User: The target is an IclR-ED domain-containing protein from Pseudomonadota.

Target sequence: MDAVEIAAQHMKALSQRHAVSGGVAIWTDRGPTLVRWYRSAYFSVNPLALGDTLPIDNTACGLVFQAFLPKATVDAARKVQPAHFRGSPPAKSLLDQVRNERWSEMTSHLLSNVTGQAAPVFDAQREIVCVMTTVADLGQLRSEDERRALFHEASLVNQATGGRIVDGEGGDAID

Starting nanobody sequence: QVQLVESGGGLVQPGRSLRLSCAASGYIISYSSMAWYRQAPGKQRELVASILSGGITKYADSVKGRFTISRDNGKNTVYLQMNSLKPEDTAVYYCNVGVRDYWGQGTQVTVSS

A model of the two together, with the target as the first chain:
């Protein structure tokens, strides 16, 4: 089962359990492209549809791709995206943080009252294959389980794909 | 290396106030969610307050109207203003950033006459 299908199974289950819409994006020559999309019955925010190209700039999903793809690859796609998608390139410190955390969160570029979350999926060679991403209503407070759900699911997917990054020793607490 | 250092705890009388601080290093707090938790002896850690990267806050029912979470991105620090303290607020308070389990030693708050 390929990494996109593994990620999709996890995203389908996540969107059924929680008040988020979510799915899987792959990189194309036009940037992040949704190849799976599952709507939450409760808090679905929808201008996003299957096959949509997401902005590279100012989205959680785009930020993850920028952190793990070559800059030249990202810049080439940025040039072909509509001009209204473009924002300032992220600071190096933000990219470094996303690389270290394997996770991003930010207010949606497309929607003013939603938060986007994203996490990378790697293959066994540690190359990014796709991004798991969610959109949820920013105005509704959610449980800590809902807030962490995408990060947890991405960890399980990366274990299944062989893309797991080094496990922390005793990683529940810092002495 | 991500480090979180909680401070500002102490022994106070009921009805008084404290302000807790959590200074972060190795992590840029403006790009993530922040939370305060507390743990009384023999109890599980419980969420006290959170602030999402977009600024929306959430509070446990037991502290609503008394506690306020805030942050100062310039100092890379999150705060918990605790007003009208009660004996049941006695606990070790911990901060957490993002979605990973980064925890420090915490700061003790004791509310006693």
């Amino acid at each position: 089962m390929d990494a996109v299908e593994i990620a999709a199974q996890h995203m389908k289950a996540l969107s059924q359990r929680h008040a988020v819409s979510g799915g899987v994006a792959i990189w194309t020559d036009r940037g992040p492209t949704l190849v799976r999309w599952y709507r939450s019955a409760y808090f679905s925010v929808n201008p996003l549809a299957l096959g949509d190209t997401l902005p590279i700039d100012n989205t959680a999903c785009g930020l993850v791709f920028q952190a793990f793809l070559p800059k030249a690859t990202v810049d080439a796609a940025r040039k072909v995206q509509p001009a209204h998608f473009r924002g300032s390139p992220p600071a190096k410190s933000l990219l470094d943080q996303v690389r270290n955390e394997r996770w991003s969160e930010m207010t949606s570029h497309l929607l003013s009252n939603v938060t986007g979350q994203a996490a990378p999926v790697f293959d066994a060679q540690r190359e990014i294959v796709c991004v798991m991403t969610t959109v949820a209503d920013l105005g509704q407070l959610r449980s800590e389980d809902e807030r962490r759900a995408l990060f947890h699911e991405a960890s399980l997917v990366n274990q299944a794909t062989g893309g797991r990054i080094v496990d922390g020793e005793g990683g529940d607490a810092i002495d | 290396q991500v480090q979180l250092v909680e401070s500002g705890g102490g022994l106070v009388q009921p009805g008084r106030s404290l302000r807790l601080s959590c200074a972060a290093s190795g992590y840029i707090i403006s790009y993530s969610s922040m939370a305060w938790y507390r743990q009384a002896p023999g109890k599980q850690r419980e969420l006290v307050a959170s602030i999402l990267s977009g600024g929306i806050t959430k509070y446990a029912d037991s502290v609503k109207g008394r506690f306020t979470i805030s942050r100062d991105n310039g100092k890379n620090t999150v705060y918990l203003q605790m007003n009208s303290l009660k004996p049941e607020d006695t606990a070790v308070y911990y901060c957490n950033v993002g979605v990973r389990d980064y925890w420090g030693q915490g700061t003790q708050v004791t509310v006693s006459s």

Expert: All structures and outcomes discussed here are computed predictions, not experimental measurements.

User: Numbering sequentially along each chain, judge the Tyr31 to Phe variant in CDR1: does binding to the target drop?

Expert: No, predicted binding holds steady. Like tyrosine, Phe31 rests against the target's Leu94, and it also reaches Met106. The hydroxyl seems dispensable beside these hydrophobic side chains. With no clear gain, the starting sequence remains the working design.

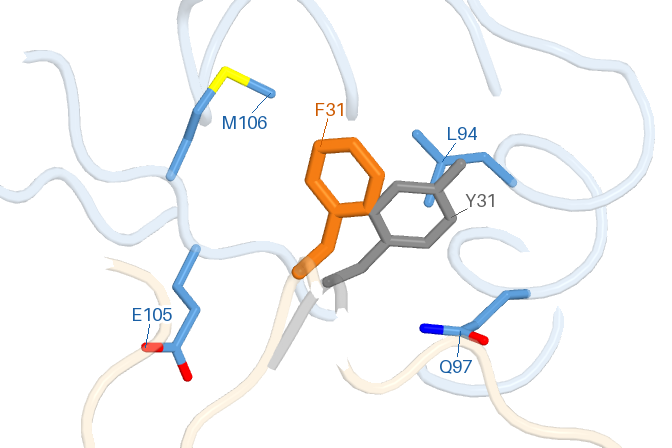
Tyr31 to Phe near target Leu94 and Met106, with the old side chain gray, the new one orange and target residues blue. These views use one predicted model apiece and draw its polar contacts as dashes; the description keeps to bonds found in a majority of the models.

User: Tell me whether Ile28 to Val with Ser33 to Pro, both in CDR1, affects how the binder binds.

Expert: Predicted strength appears unchanged, though the pose shifts. Val28 keeps the backbone hydrogen bond to target Gln97 but loses touch with Ser93. Proline cannot donate hydrogen bonds, and it trades serine's bonds to target Glu105 for packing against that residue and Trp103. New hydrogen bonds from the binder's Tyr27 and Tyr31 may compensate. Neither substitution is kept.

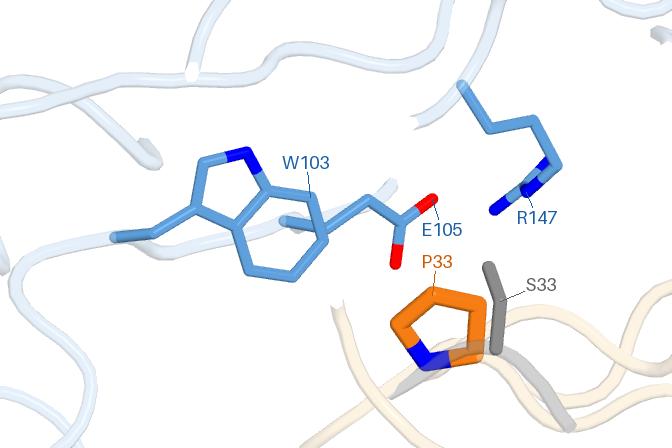
Ser33 to Pro, with target Trp103, Glu105 and Arg147.

User: Do Tyr27 to Asn, Ser32 to Tyr and Arg100 to Ser together leave affinity intact?

Expert: No, predicted affinity drops sharply, and the binder can no longer be placed reliably. In the working design, CDR1's Tyr27 lies against target Gln97 and Glu101, while CDR3's Arg100 forms a salt bridge with Glu101 and leans on Phe151. Shortening both plausibly removes that grip. Ser32 only grazed target Glu105, but tyrosine adds considerable bulk there. The blame cannot be divided, and all three are discarded.

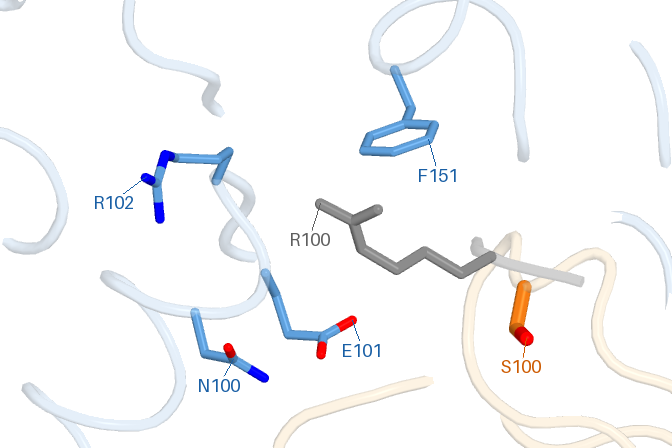
Arg100 to Ser, laid onto the earlier pose, with target Glu101, Arg102 and Phe151.

User: Suppose someone swapped in Leu52 to Gly, Thr57 to Asn and Gly98 to Lys. Would that be an upgrade?

Expert: No, a large predicted downgrade, with no trustworthy pose. CDR2's Leu52 and Thr57 only skimmed the target, whereas the backbone of CDR3's Gly98 hydrogen-bonded to its Arg147. Lysine would bring bulk and positive charge near that arginine and Arg148. It is a plausible culprit, but is not tested alone. The working design stands.

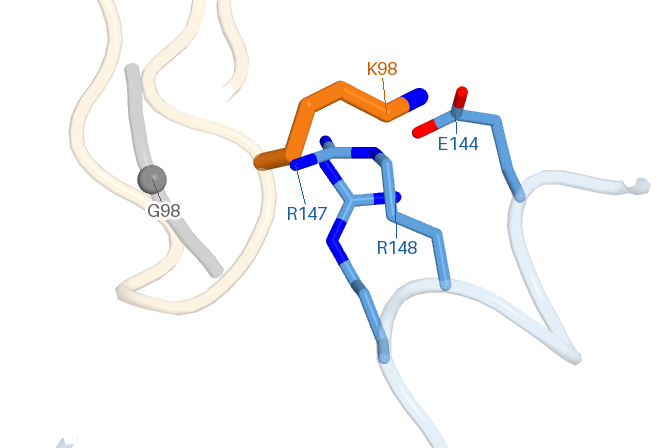
Gly98 to Lys, laid onto the earlier pose, with target Glu144, Arg147 and Arg148.

User: Briefly: Tyr31 to Lys and binding?

Expert: It impairs predicted binding and is not kept. Lys31 still touches target Leu94, so the contacts alone don't explain the loss. Since phenylalanine was tolerated, a broad ring probably suits this hydrophobic neighbor better than a flexible, charged chain.

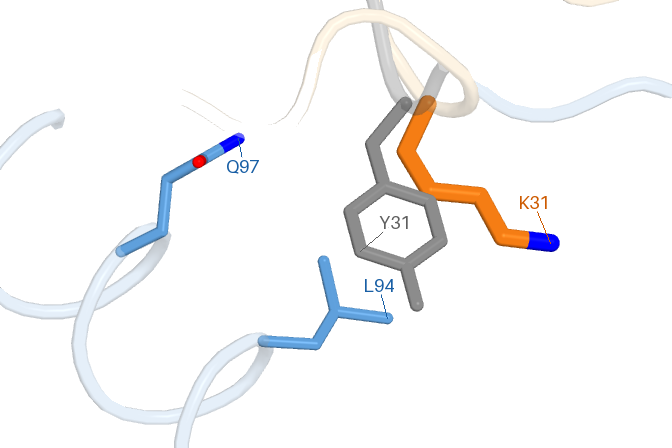
Tyr31 to Lys, with target Leu94 and Gln97.

User: Judge the variant with Met34 to Ser, Ser53 to Thr and Gly54 to Asn: does binding drop?

Expert: No, predicted binding climbs. In CDR2, Ser53 and Gly54 merely brushed the target. Now Thr53 sits against its Glu105 and hydrogen-bonds to Thr107, which Asn54 also touches. Position 34 in CDR1 makes no lasting target contact either way. A closer fit to this target strand may explain the gain, though no substitution is isolated. All three enter the working design.

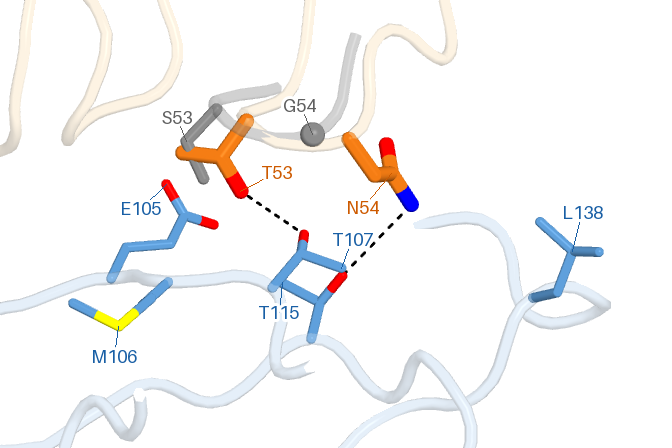
Ser53 to Thr and Gly54 to Asn, with target Glu105, Met106 and Thr107.

User: Tell me whether Tyr31 to Asp, Ser33 to Arg and Thr53 to Asp affect binding when combined.

Expert: They seem to: predicted binding weakens greatly. Arg33 gives up serine's hydrogen bonds to target Glu105 and puts a positive charge beside Arg147. Asp31 still meets target Leu94 but loses Met106, while Asp53 keeps hydrogen bonding to Thr107. The salt bridge from the binder's Arg100 to target Glu101 also disappears. Repulsion and the missing aromatic ring may both contribute, and the set is dropped.

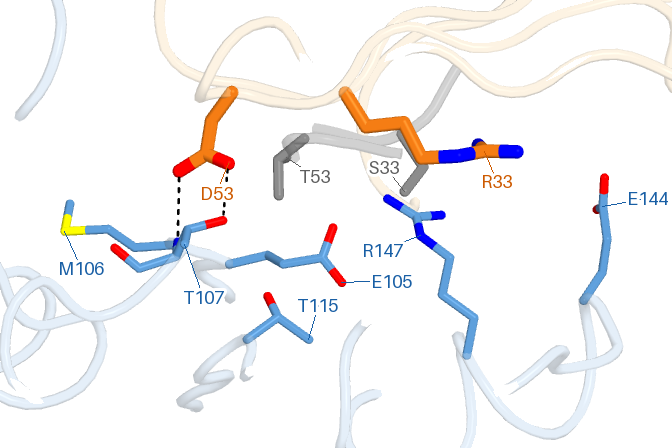
Ser33 to Arg and Thr53 to Asp, with target Glu105, Thr107 and Arg147.

User: Does Leu52 to Phe leave the binder's affinity intact?

Expert: Predicted affinity actually increases. Leucine had no consistent contact here, whereas Phe52 reaches target Arg147. An aromatic face can lie favorably against an arginine, which may be the benefit. As the only substitution, it earns the credit and joins the working design.

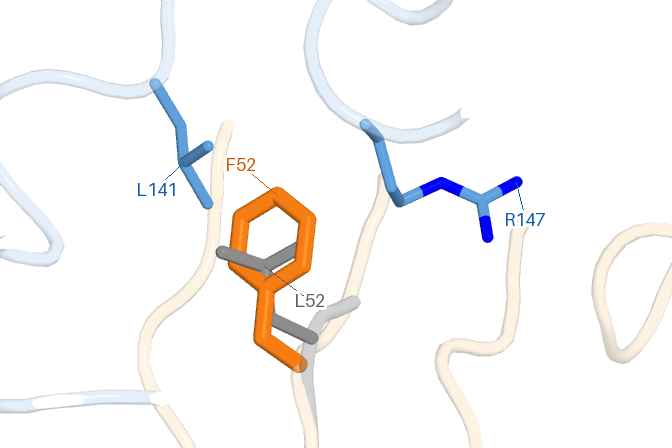
Leu52 to Phe, with target Leu141 and Arg147.

User: Suppose someone swapped in Ser30 to Ala in CDR1. Would that be an upgrade?

Expert: No, the prediction is more of a wash. Neither side chain engages the target steadily. Two salt bridges elsewhere drop out, binder Arg100 to target Asp167 and binder Asp101 to target Arg148, suggesting that they add little here. Ser30 stays.

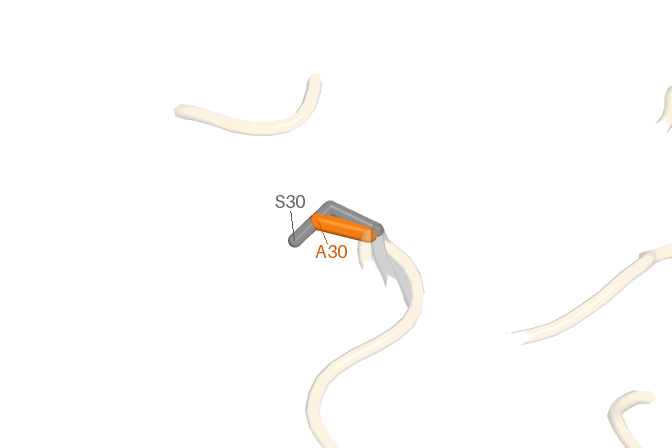
Ser30 to Ala, with no target residue close enough to be drawn.

User: Briefly: Ser33 to Gly, Phe52 to Tyr and Arg100 to Asn, and binding?

Expert: They severely impair predicted binding. Gly33 lacks the hydroxyl that bonded to target Glu105, while Tyr52 still lies against Arg147. Asn100 preserves the contacts with target Glu101 and Phe151 but cannot form the salt bridge to Asp167. The binder's CDR2 also loses its hydrogen bonds to target Thr107. Several polar losses may add up, with no single cause established. None of the three is kept.

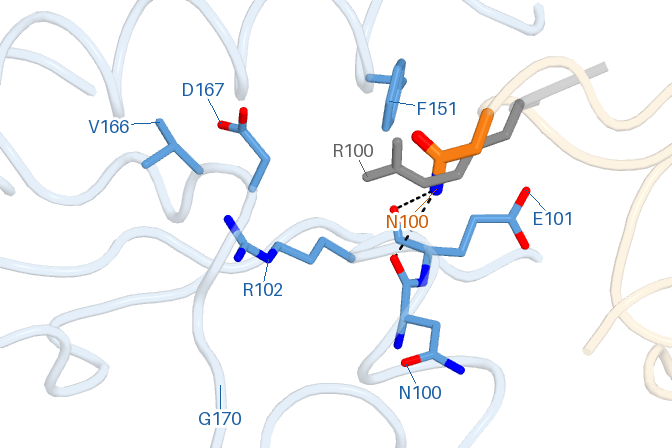
Arg100 to Asn, with target Glu101, Phe151 and Asp167.

User: Judge Ser30 to Ala paired with Asp101 to Gly: does binding drop?

Expert: No, it holds steady in the prediction. Ala30 again has no stable contact, and Gly101 in CDR3 gives up the salt bridge to target Arg148. The binder's Tyr102 lets go of target Glu101 while its Tyr27 gains a hydrogen bond there. The bridge looks expendable in this setting, but the working design is unchanged.

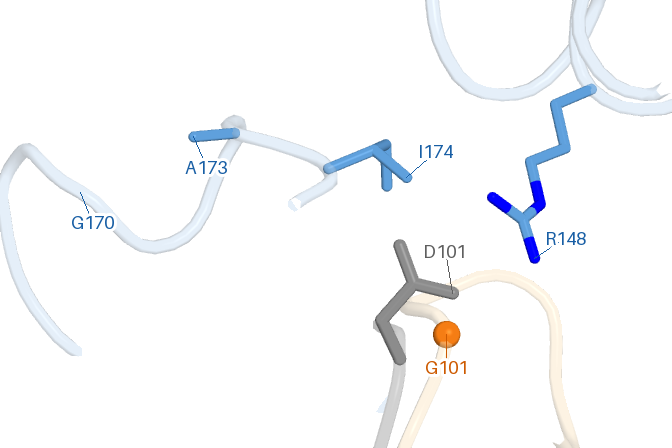
Asp101 to Gly, with target Arg148 and Ile174.

User: Tell me whether Ser50 to Asp with Asn54 to Ser, both in CDR2, affects binding.

Expert: It seems to: predicted binding improves. Ser50 hardly reached target Glu144, whereas Asp50 forms salt bridges with both Arg142 and Arg147, a good match for a negative charge. Ser54 still touches target Thr107, without the earlier backbone hydrogen bond. The pose shifts, taking the binder's Tyr31 away from target Met106 and toward Ser93 and Gln97. Both substitutions pass into the working design.

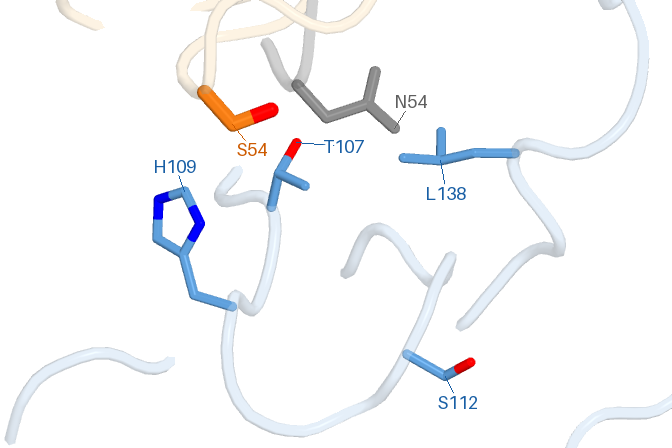
Asn54 to Ser, with target Thr107, His109 and Leu138.

User: Do Ser54 to Asn, Ile56 to Gly and Asp101 to Gly leave affinity intact?

Expert: No, predicted affinity drops. Asn54 keeps touching target Thr107, but Gly56 loses isoleucine's hydrophobic contact with Leu138, and Gly101 loses the bridge to Arg148. The binder's Ser33 and Tyr37 also each lose a hydrogen bond to target Arg147. Gly101 was tolerated earlier, so suspicion falls on Gly56, although the pose has since changed. The variant is set aside.

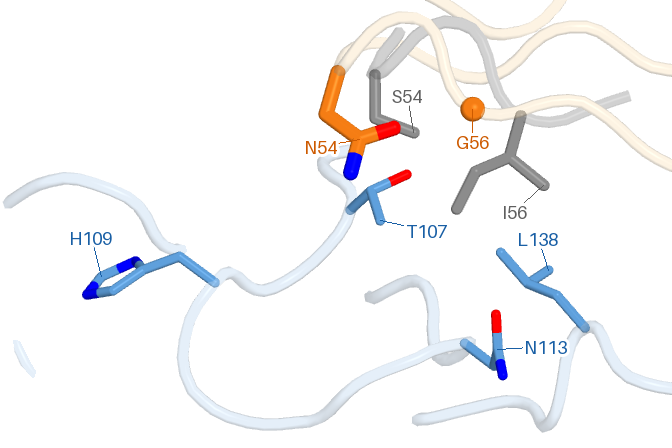
Ser54 to Asn and Ile56 to Gly, with target Thr107, His109 and Leu138.

User: Suppose someone swapped in Ser54 to Asn alone. Would that be an upgrade?

Expert: No, it is a predicted wash, so Ser54 stays. Either small polar residue rests against target Thr107. This suggests that the two glycines, singly or together, caused the preceding loss, and that Asp50 supplied the gain before it.

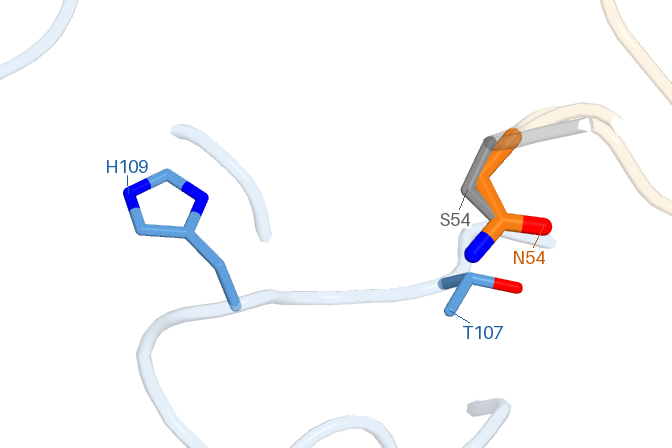
Ser54 to Asn, with target Thr107 and His109.

User: Briefly: Asp50 to Ser and binding?

Expert: It impairs predicted binding. Both salt bridges, to target Arg142 and Arg147, vanish, and serine makes no lasting contact in their place. The pose shifts again, returning the binder's Tyr31 to target Met106. This isolates Asp50 as valuable, probably for both charge pairing and positioning, and it is retained.

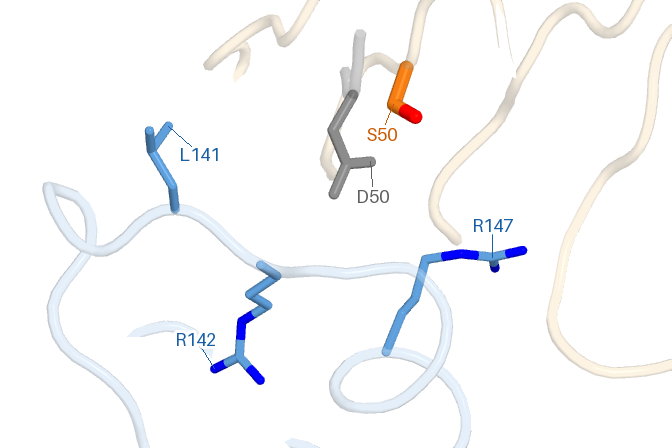
Asp50 to Ser, with target Leu141, Arg142 and Arg147.

User: Judge the variant with Ser32 to Val, Gly98 to Ala and Asp101 to Arg: does binding drop?

Expert: Yes, predicted binding drops steeply. Val32, like serine, only grazes the target. Ala98 touches its Trp103 but loses the backbone hydrogen bond to Arg147. Arg101 reaches target Asp172, yet replaces the salt bridge to Arg148 with two like charges close together. Repulsion may cost more than merely removing the bridge did, though the other substitutions could share the blame. None is adopted.

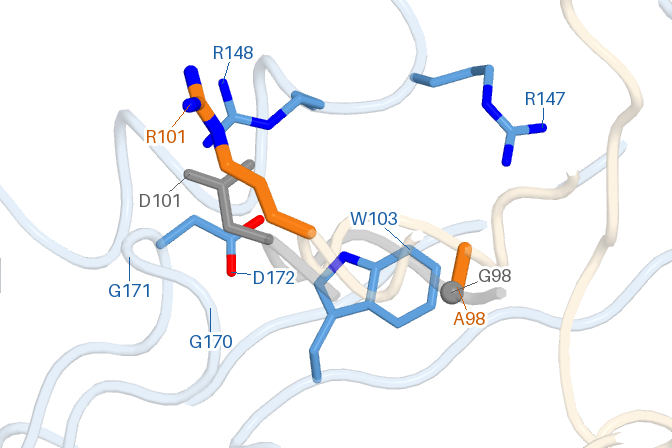
Asp101 to Arg and Gly98 to Ala, with target Trp103, Arg147, Arg148 and Asp172.

User: Which design comes out best, and what does this target want?

Expert: The best carries Met34 to Ser, Ser50 to Asp, Leu52 to Phe, Ser53 to Thr and Gly54 to Ser. It is predicted to bind far better than the start, with a confidently modelled interface.

Final sequence: QVQLVESGGGLVQPGRSLRLSCAASGYIISYSSSAWYRQAPGKQRELVADIFTSGITKYADSVKGRFTISRDNGKNTVYLQMNSLKPEDTAVYYCNVGVRDYWGQGTQVTVSS

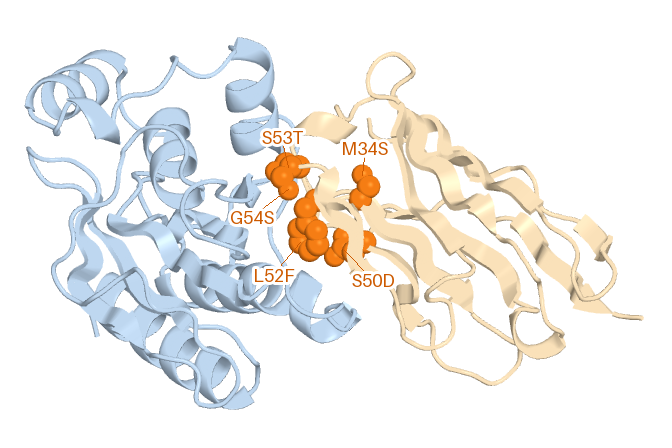
The whole final complex, with the target pale blue, the binder pale orange and side chains that differ from the start as orange spheres.

The predictions most clearly favor two features in the binder's CDR2: an acidic residue at 50, pairing with target Arg142 and Arg147, and phenylalanine at 52, which ends up against Thr115, Leu138 and Arg142. They also favor an aromatic ring at binder position 31, beside target Leu94, and accept serine or asparagine at 54.

Evidence from combined substitutions is less certain. It favors the binder's Thr53 for hydrogen bonding to target Thr107, hydrophobic Ile56 against Leu138, and Tyr27 and Arg100 around Glu101. Small residues seem to suit binder positions 33 and 98, next to target Arg147: glycine at 98, and serine at 33, where proline was also tolerated.

The predictions argue against a charged side chain at binder position 31, against trimming 27, 56 or 100, and against positive charge at 33, 98 or 101, where it would face the target's Arg147 or Arg148.